Q: What chemical problem does this site pose? The target is the iron-sulfur subunit of menaquinol:cytochrome c oxidoreductase from Alicyclobacillaceae, and the binder is a nanobody.

Target: MRDEAVHSHRGREWTRRQFLTYALGGTGAFIGASILAPLVTFSLDPLRRSTGSRFVEVGSIGEFNQDLPKQIHFKVAQADGWIQGEATMTAWVILKGQEVLAMSPRCTHLGCQVNGTVDAAGNPVPSTDGQWWFHCPCHGGRYTKYGINDPTTPPQRPLDVYEVKVDNGKVLLGPIHQRTV

Starting nanobody: QVQLVESGGGLVQAGDSLRLACAASGITFSTYAMGWFRQAPGKEREYIARINGDGDMTYYADSVKGRYTISRDNAKNTAYLQMNSLKPEDTANYYCAASRSLGYTTEEEYYDYWGQGTQVTVSS

The predicted pose of the binder on its target:
Amino acid sequence: MRDEAVHSHRGREWTRRQFLTYALGGTGAFIGASILAPLVTFSLDPLRRSTGSRFVEVGSIGEFNQDLPKQIHFKVAQADGWIQGEATMTAWVILKGQEVLAMSPRCTHLGCQVNGTVDAAGNPVPSTDGQWWFHCPCHGGRYTKYGINDPTTPPQRPLDVYEVKVDNGKVLLGPIHQRTV
Amino acid sequence: QVQLVESGGGLVQAGDSLRLACAASGITFSTYAMGWFRQAPGKEREYIARINGDGDMTYYADSVKGRYTISRDNAKNTAYLQMNSLKPEDTANYYCAASRSLGYTTEEEYYDYWGQGTQVTVSS
């Protein structure tokens, strides 16, 4: 009668099944986190905006015109967890009648930055594509100088707009909002 | 004397539609942006929608986007709010307001004239 002793416990306490379960579970958790973390972070990003001043002065109203959008850059204070910093925001500002219109350059298709029609020095010039003054380089979206999308191209809505205040001839920009026309 | 007079409020069932009107007098209507706000019982007044003087730019609060449509008829000095797919949470006193502010704003302090309000009640 043969009685073999198995030395399977020497050096390790795990069964093959326990090891494979932990490896599979660990791999699954890593893959799941790699997909969900960016989605959760993106979805929660609006909630992490500062509660300080919502408006930033970007210039005098006389710096803008009714003919073509002017690109501006401005800094907003941004808290990212416990780290303080500044984010640089971009707007295209045009006057329309008595109204200041400040547009986000973020394409409303998939979030590429649209380009205005500018010369080699970066100065706004009249469109060479009919009424379409903004062009998205990613999928060919185009918008009028007032940010209204071409319905024959992928974007489904106009460029988003900044909230605007005008105090003592100074233009201040606030949060971004969607519009439908 | 500037007056804004809301009309069209009432009691409706959830899922119904209702159209509010705001008749303006004493202003050059086309030079004013028009806005709608609402105040539910026990809550602060909230911004709903804005339309510019020419009527070619419209803006909506996220809570009503896709269900409400703001419009205006400058020949009749009247702004409108079409409310579709009404919910019990839309129950509020609805106010129209007129603004000479240069640019989009949700802030009540930039609206110069206000109506008296019209009650909308949505039953479940």

A: Its strands and loops mix charged and nonpolar side chains, so a binder must cover greasy surface without stranding polar groups away from water. All structures and binding changes here come from computation, not measurement. Numbering is sequential along each chain, and each variant is compared with the template, the best design so far.

Q: What happens when the nanobody's CDR3 changes arginine 100 to leucine and tyrosine 104 to arginine?

A: The starting design has no reliable pose, so neither old residue has assignable contacts. Predicted affinity is lower. The variant's placement is equally uncertain, leaving the cause unknown.

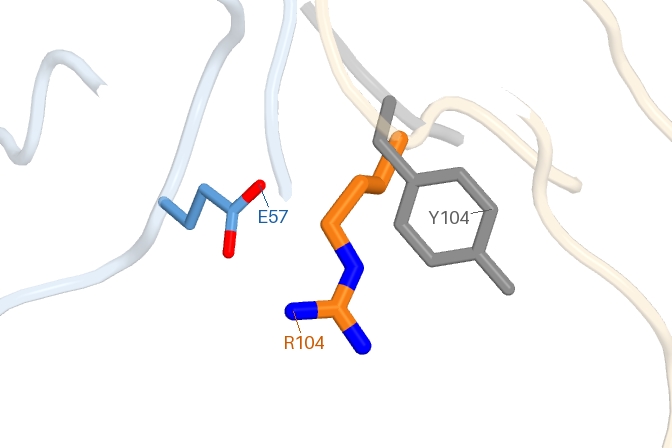
Tyrosine 104 to arginine near target Glu57, with the old binder laid onto the new pose, the old side chain gray, the new one orange and target residues blue. Only one of the repeated predictions is pictured each time, with dashes for its possible hydrogen bonds; the description keeps to bonds found in a majority of the models.

Q: And glycine 103 to asparagine, also in CDR3?

A: Gly103 has no established partner. The substitution is disfavored by the calculation. Asparagine restricts the backbone more than glycine, but without a dependable pose that explanation is a guess.

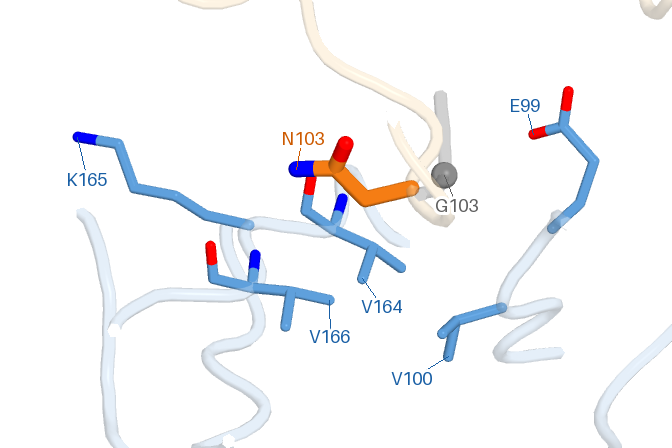
Glycine 103 to asparagine, with target Glu99, Val100 and Val164 to Val166.

Q: What about arginine 100 to histidine, tyrosine 104 to isoleucine and threonine 106 to asparagine?

A: None of these CDR3 residues has known contacts. Together the changes give a predicted loss, and no trustworthy interface emerges.

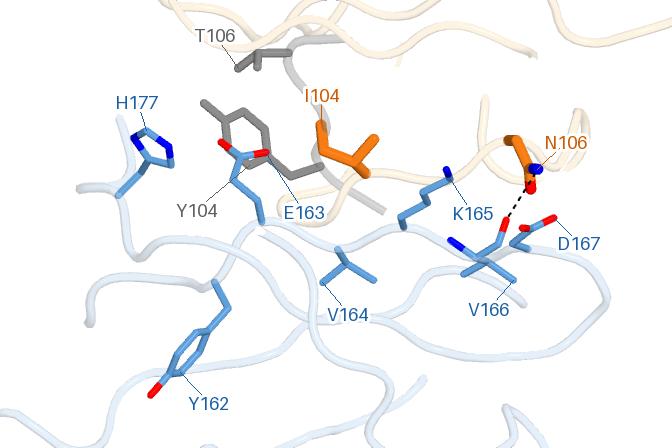
Tyrosine 104 to isoleucine and threonine 106 to asparagine, with target Tyr162 to Asp167 and His177.

Q: Methionine 57 to glutamate in CDR2, with arginine 100 to serine?

A: Neither old side chain can be placed against the target. This variant is expected to be a weaker binder. It is more negatively charged, but its pose is too doubtful to blame the charge.

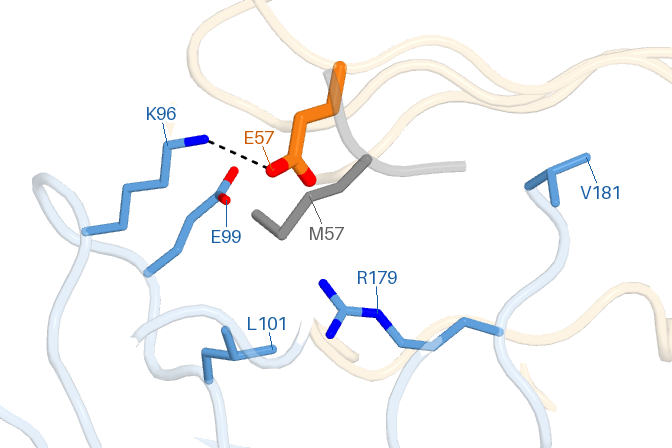
Methionine 57 to glutamate, with target Lys96, Glu99, Leu101, Arg179 and Val181.

Q: Asparagine 52 to histidine and aspartate 56 to arginine?

A: Both sit in CDR2, with partners undetermined. The pair is computed to be unfavorable. Shifting the charge toward positive leaves the binding mode unresolved too.

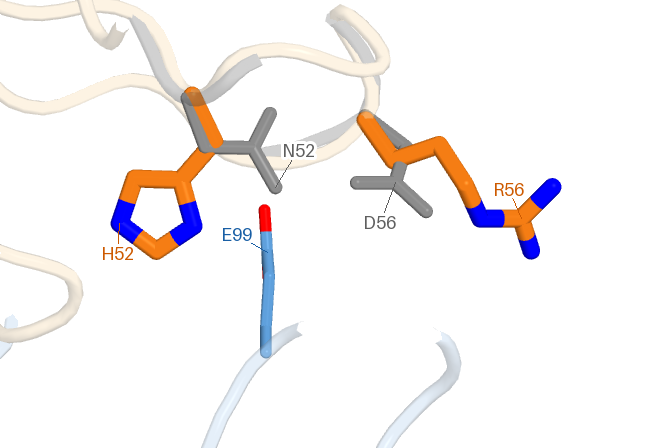
Asparagine 52 to histidine and aspartate 56 to arginine near target Glu99, with the old binder laid onto the new pose.

Q: How about leucine 102 to asparagine, threonine 105 to aspartate and tyrosine 110 to arginine?

A: What these CDR3 residues touch is unclear. Predicted affinity is lower with this more polar loop, and no credible contacts explain why.

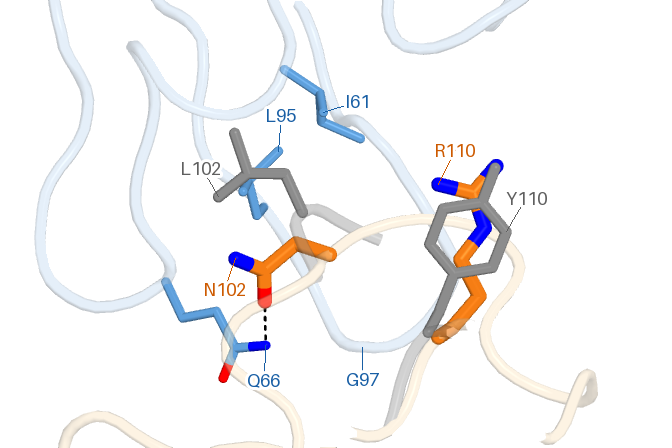
Leucine 102 to asparagine and tyrosine 110 to arginine near target Ile61, Gln66, Leu95 and Gly97, with the old binder laid onto the new pose.

Q: Leucine 102 to isoleucine, with tyrosine 110 to proline?

A: Again, the old residues have no defined partners. The calculation disfavors the variant, whose pose is also unsettled. The starting design remains the template.

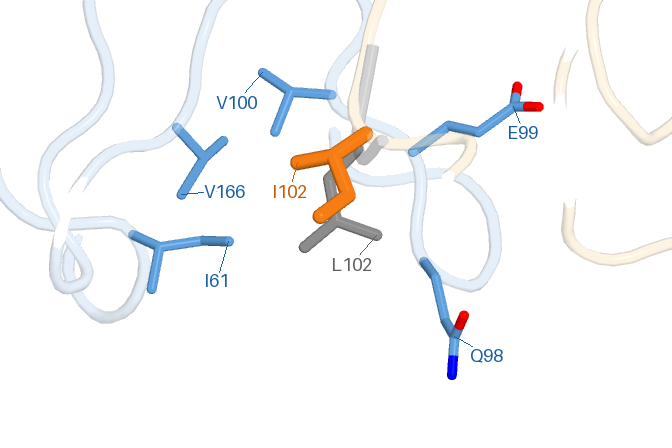
Leucine 102 to isoleucine, with target Ile61, Gln98 to Val100 and Val166.

Q: Threonine 58 to valine in CDR2, and tyrosine 104 to tryptophan?

A: Neither old residue has a dependable contact. The result is a large predicted gain, and both substitutions enter the template. A defined interface appears, with the binder's Val58 against target Val181. The binder's Trp104 rests on target Val161, Tyr162, Glu163 and His177, and forms a backbone-to-backbone hydrogen bond with Val164. The broad indole ring plausibly anchors CDR3 while valine supplies a nonpolar contact, though their contributions cannot be separated.

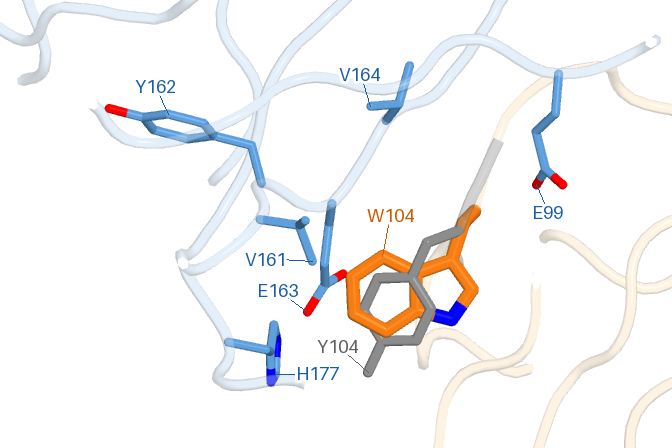
Tyrosine 104 to tryptophan, with target Glu99, Val161 to Val164 and His177.

Q: Methionine 57 to tyrosine?

A: The binder's Met57 lies against target Lys96, Glu99 and Leu101. With tyrosine, predicted affinity is much lower. Of those contacts only Lys96 survives, and the binder's Trp104 also loses target Val161. A rigid ring probably cannot follow this surface as flexible methionine does.

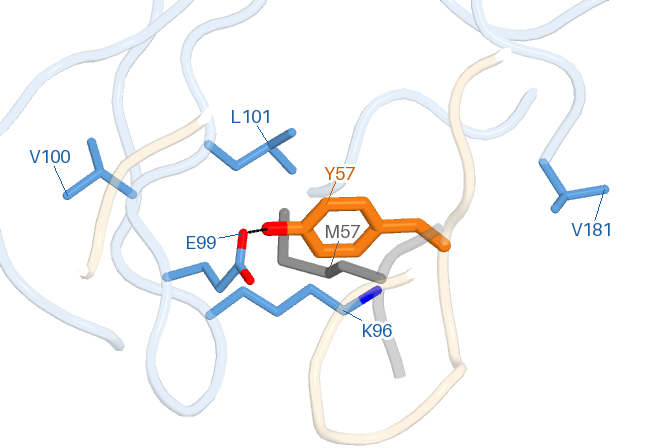
Methionine 57 to tyrosine, with target Lys96, Glu99 to Leu101 and Val181.

Q: Threonine 106 to alanine and tyrosine 110 to phenylalanine?

A: The binder's Thr106 hydrogen-bonds through its backbone to target Glu163, while Tyr110 leans on target Lys165 and hydrogen-bonds to the Val166 backbone. The pair is strongly disfavored by the calculation, and the pose becomes unreliable. Both substitutions remove a hydroxyl. Losing tyrosine's hydrogen bond may matter, but the threonine change could contribute too.

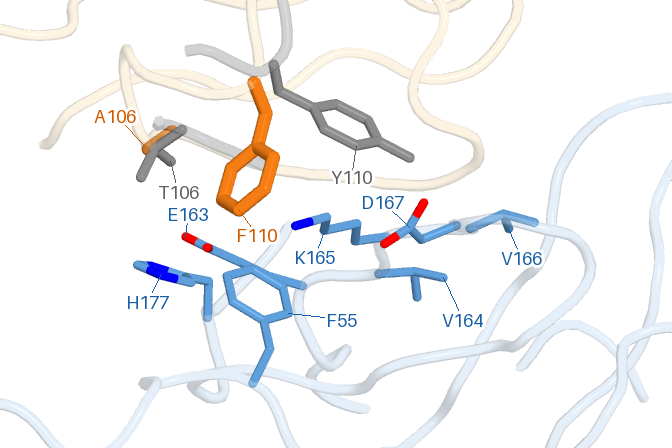
Threonine 106 to alanine and tyrosine 110 to phenylalanine, with target Phe55, Glu163 to Asp167 and His177.

Q: Valine 58 to phenylalanine, tyrosine 59 to threonine and leucine 102 to proline?

A: The binder's Val58 touches target Val181, and Tyr59 touches target Val161. Leu102 meets target Gln98 and Val166, with a backbone hydrogen bond to Val100. Predicted affinity is higher, so all three carry forward.

Phe58 keeps target Val181, adds Thr180 and forms a backbone-to-backbone hydrogen bond with it. Thr59 now meets target Arg179, as does the binder's Met57, which leaves its three earlier partners. Pro102 gives up target Gln98 but retains Val166 and the bond to Val100. CDR2 seems to settle against the target's C-terminal loop, and proline may stiffen CDR3, but no single substitution can take the credit.

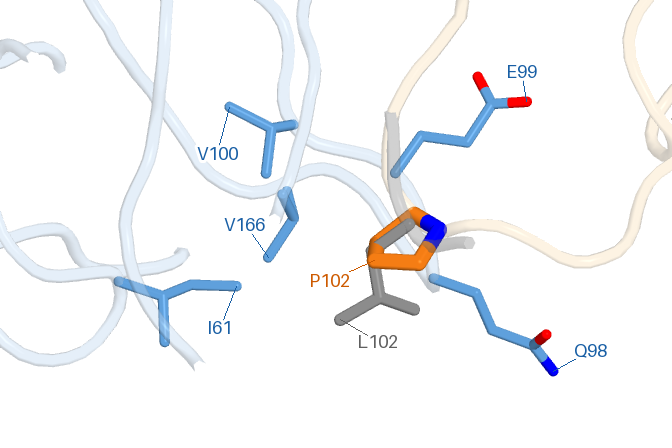
Leucine 102 to proline, with target Ile61, Gln98 to Val100 and Val166.

Q: Methionine 57 to histidine, proline 102 to methionine and glycine 103 to methionine?

A: The binder's Met57 rests on target Arg179, Pro102 holds target Val100 and Val166, and Gly103 grazes target Val164 and Val166. A large predicted loss follows, with no reliable pose. Two long side chains may crowd CDR3's close approach, although histidine could also be responsible.

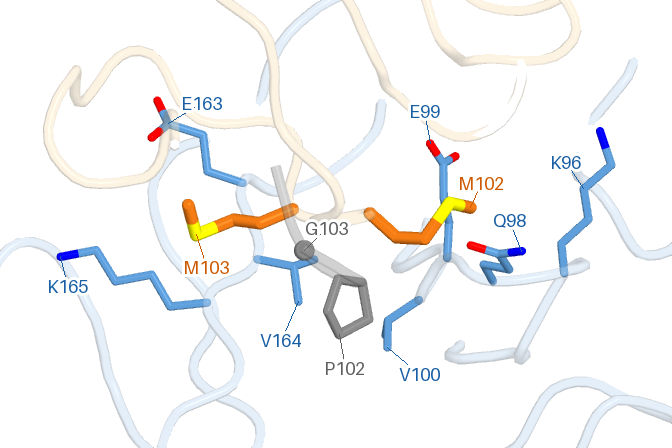
Proline 102 and glycine 103 to methionine, with the variant laid onto the earlier pose near target Lys96, Gln98 to Val100 and Glu163 to Lys165.

Q: Glycine 53 to aspartate, in CDR2?

A: The binder's Gly53 only brushes target Glu99. This variant is expected to be a much weaker binder. Asp53 makes just a glancing contact with target Gln98. Repulsion from the target's nearby Glu99 is a reasonable inference, though such sparse contacts cannot establish it.

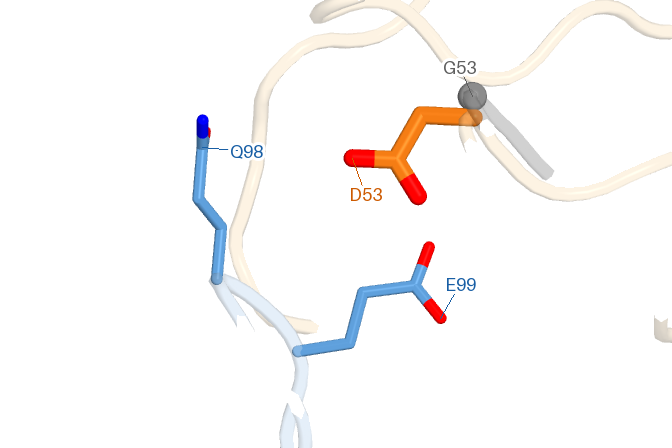
Glycine 53 to aspartate, with target Gln98 and Glu99.

Q: And glycine 53 to serine?

A: Starting from the same light contact with target Glu99, the change is computed to be favorable and joins the template. Ser53 skims both target Gln98 and Glu99. A small, neutral polar group may fit where a negative charge does not, but the contacts hardly explain the gain.

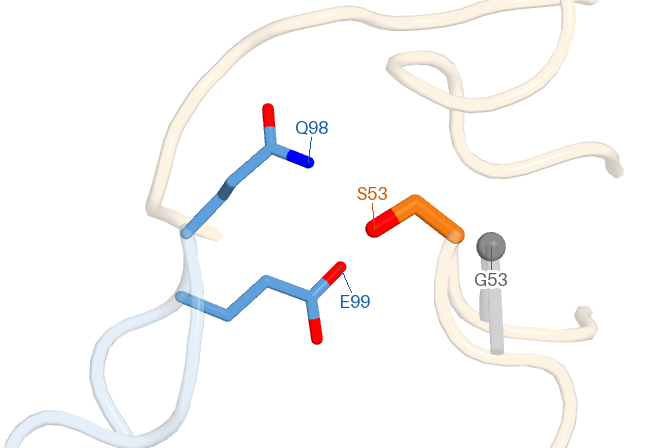
Glycine 53 to serine, with target Gln98 and Glu99.

Q: Serine 53 to asparagine, threonine 106 to serine and tyrosine 110 to lysine?

A: The binder's Ser53 skims target Gln98 and Glu99. Thr106 now presses against target Glu163, hydrogen-bonding through both backbone and side chain, and Tyr110 still holds target Lys165 and Val166. Predicted affinity is far lower, and the pose is no longer dependable. Lysine replaces an aromatic ring with a positive charge beside target Lys165, a plausible cost, though either other substitution could share the blame.

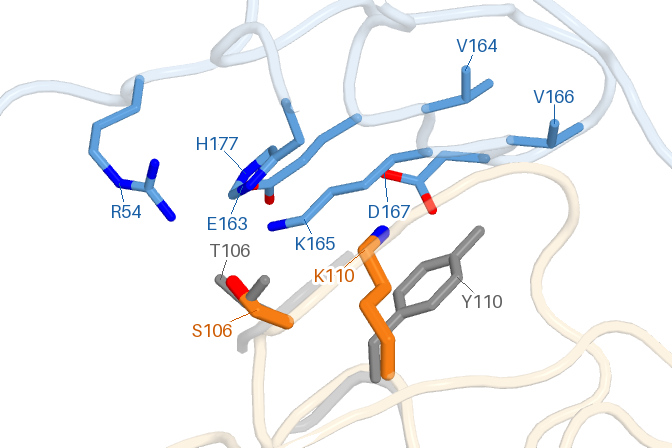
Threonine 106 to serine and tyrosine 110 to lysine, with the variant laid onto the earlier pose near target Arg54, Glu163 to Asp167 and His177.

Q: Which design is best overall?

A: The one carrying Ser53, Phe58, Thr59, Pro102 and Trp104. It has a confidently modelled interface and is expected to bind far more strongly than the start.

Final nanobody: QVQLVESGGGLVQAGDSLRLACAASGITFSTYAMGWFRQAPGKEREYIARINSDGDMFTYADSVKGRYTISRDNAKNTAYLQMNSLKPEDTANYYCAASRSPGWTTEEEYYDYWGQGTQVTVSS

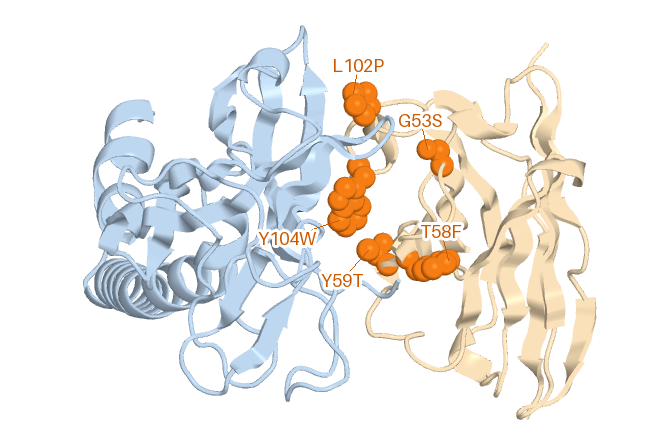
The whole final complex, with the target pale blue, the binder pale orange and side chains that differ from the start as orange spheres.

Q: What does this target want from a binder?

A: The predictions favor a CDR3 lying along the target strand from Val161 to Val166. On the binder, that means a broad aromatic at 104, compact residues at 102 and 103, hydroxyls at 105 and 106 for target Glu163, and tyrosine at 110 for target Lys165 and the Val166 backbone. In CDR2, they favor flexible Met57, nonpolar Phe58 and small Thr59 against target Arg179 to Val181, with small, neutral serine at 53.

Complementary charges complete the modelled interface: binder Arg50 with target Glu99, binder Asp56 with target Lys96, and binder Glu107 with target Arg54 and Lys165. The calculations argue against aspartate at 53 and tyrosine at 57. Less certainly, since these changes come in groups, they discourage long side chains at 102 and 103 and replacing Thr106 or Tyr110.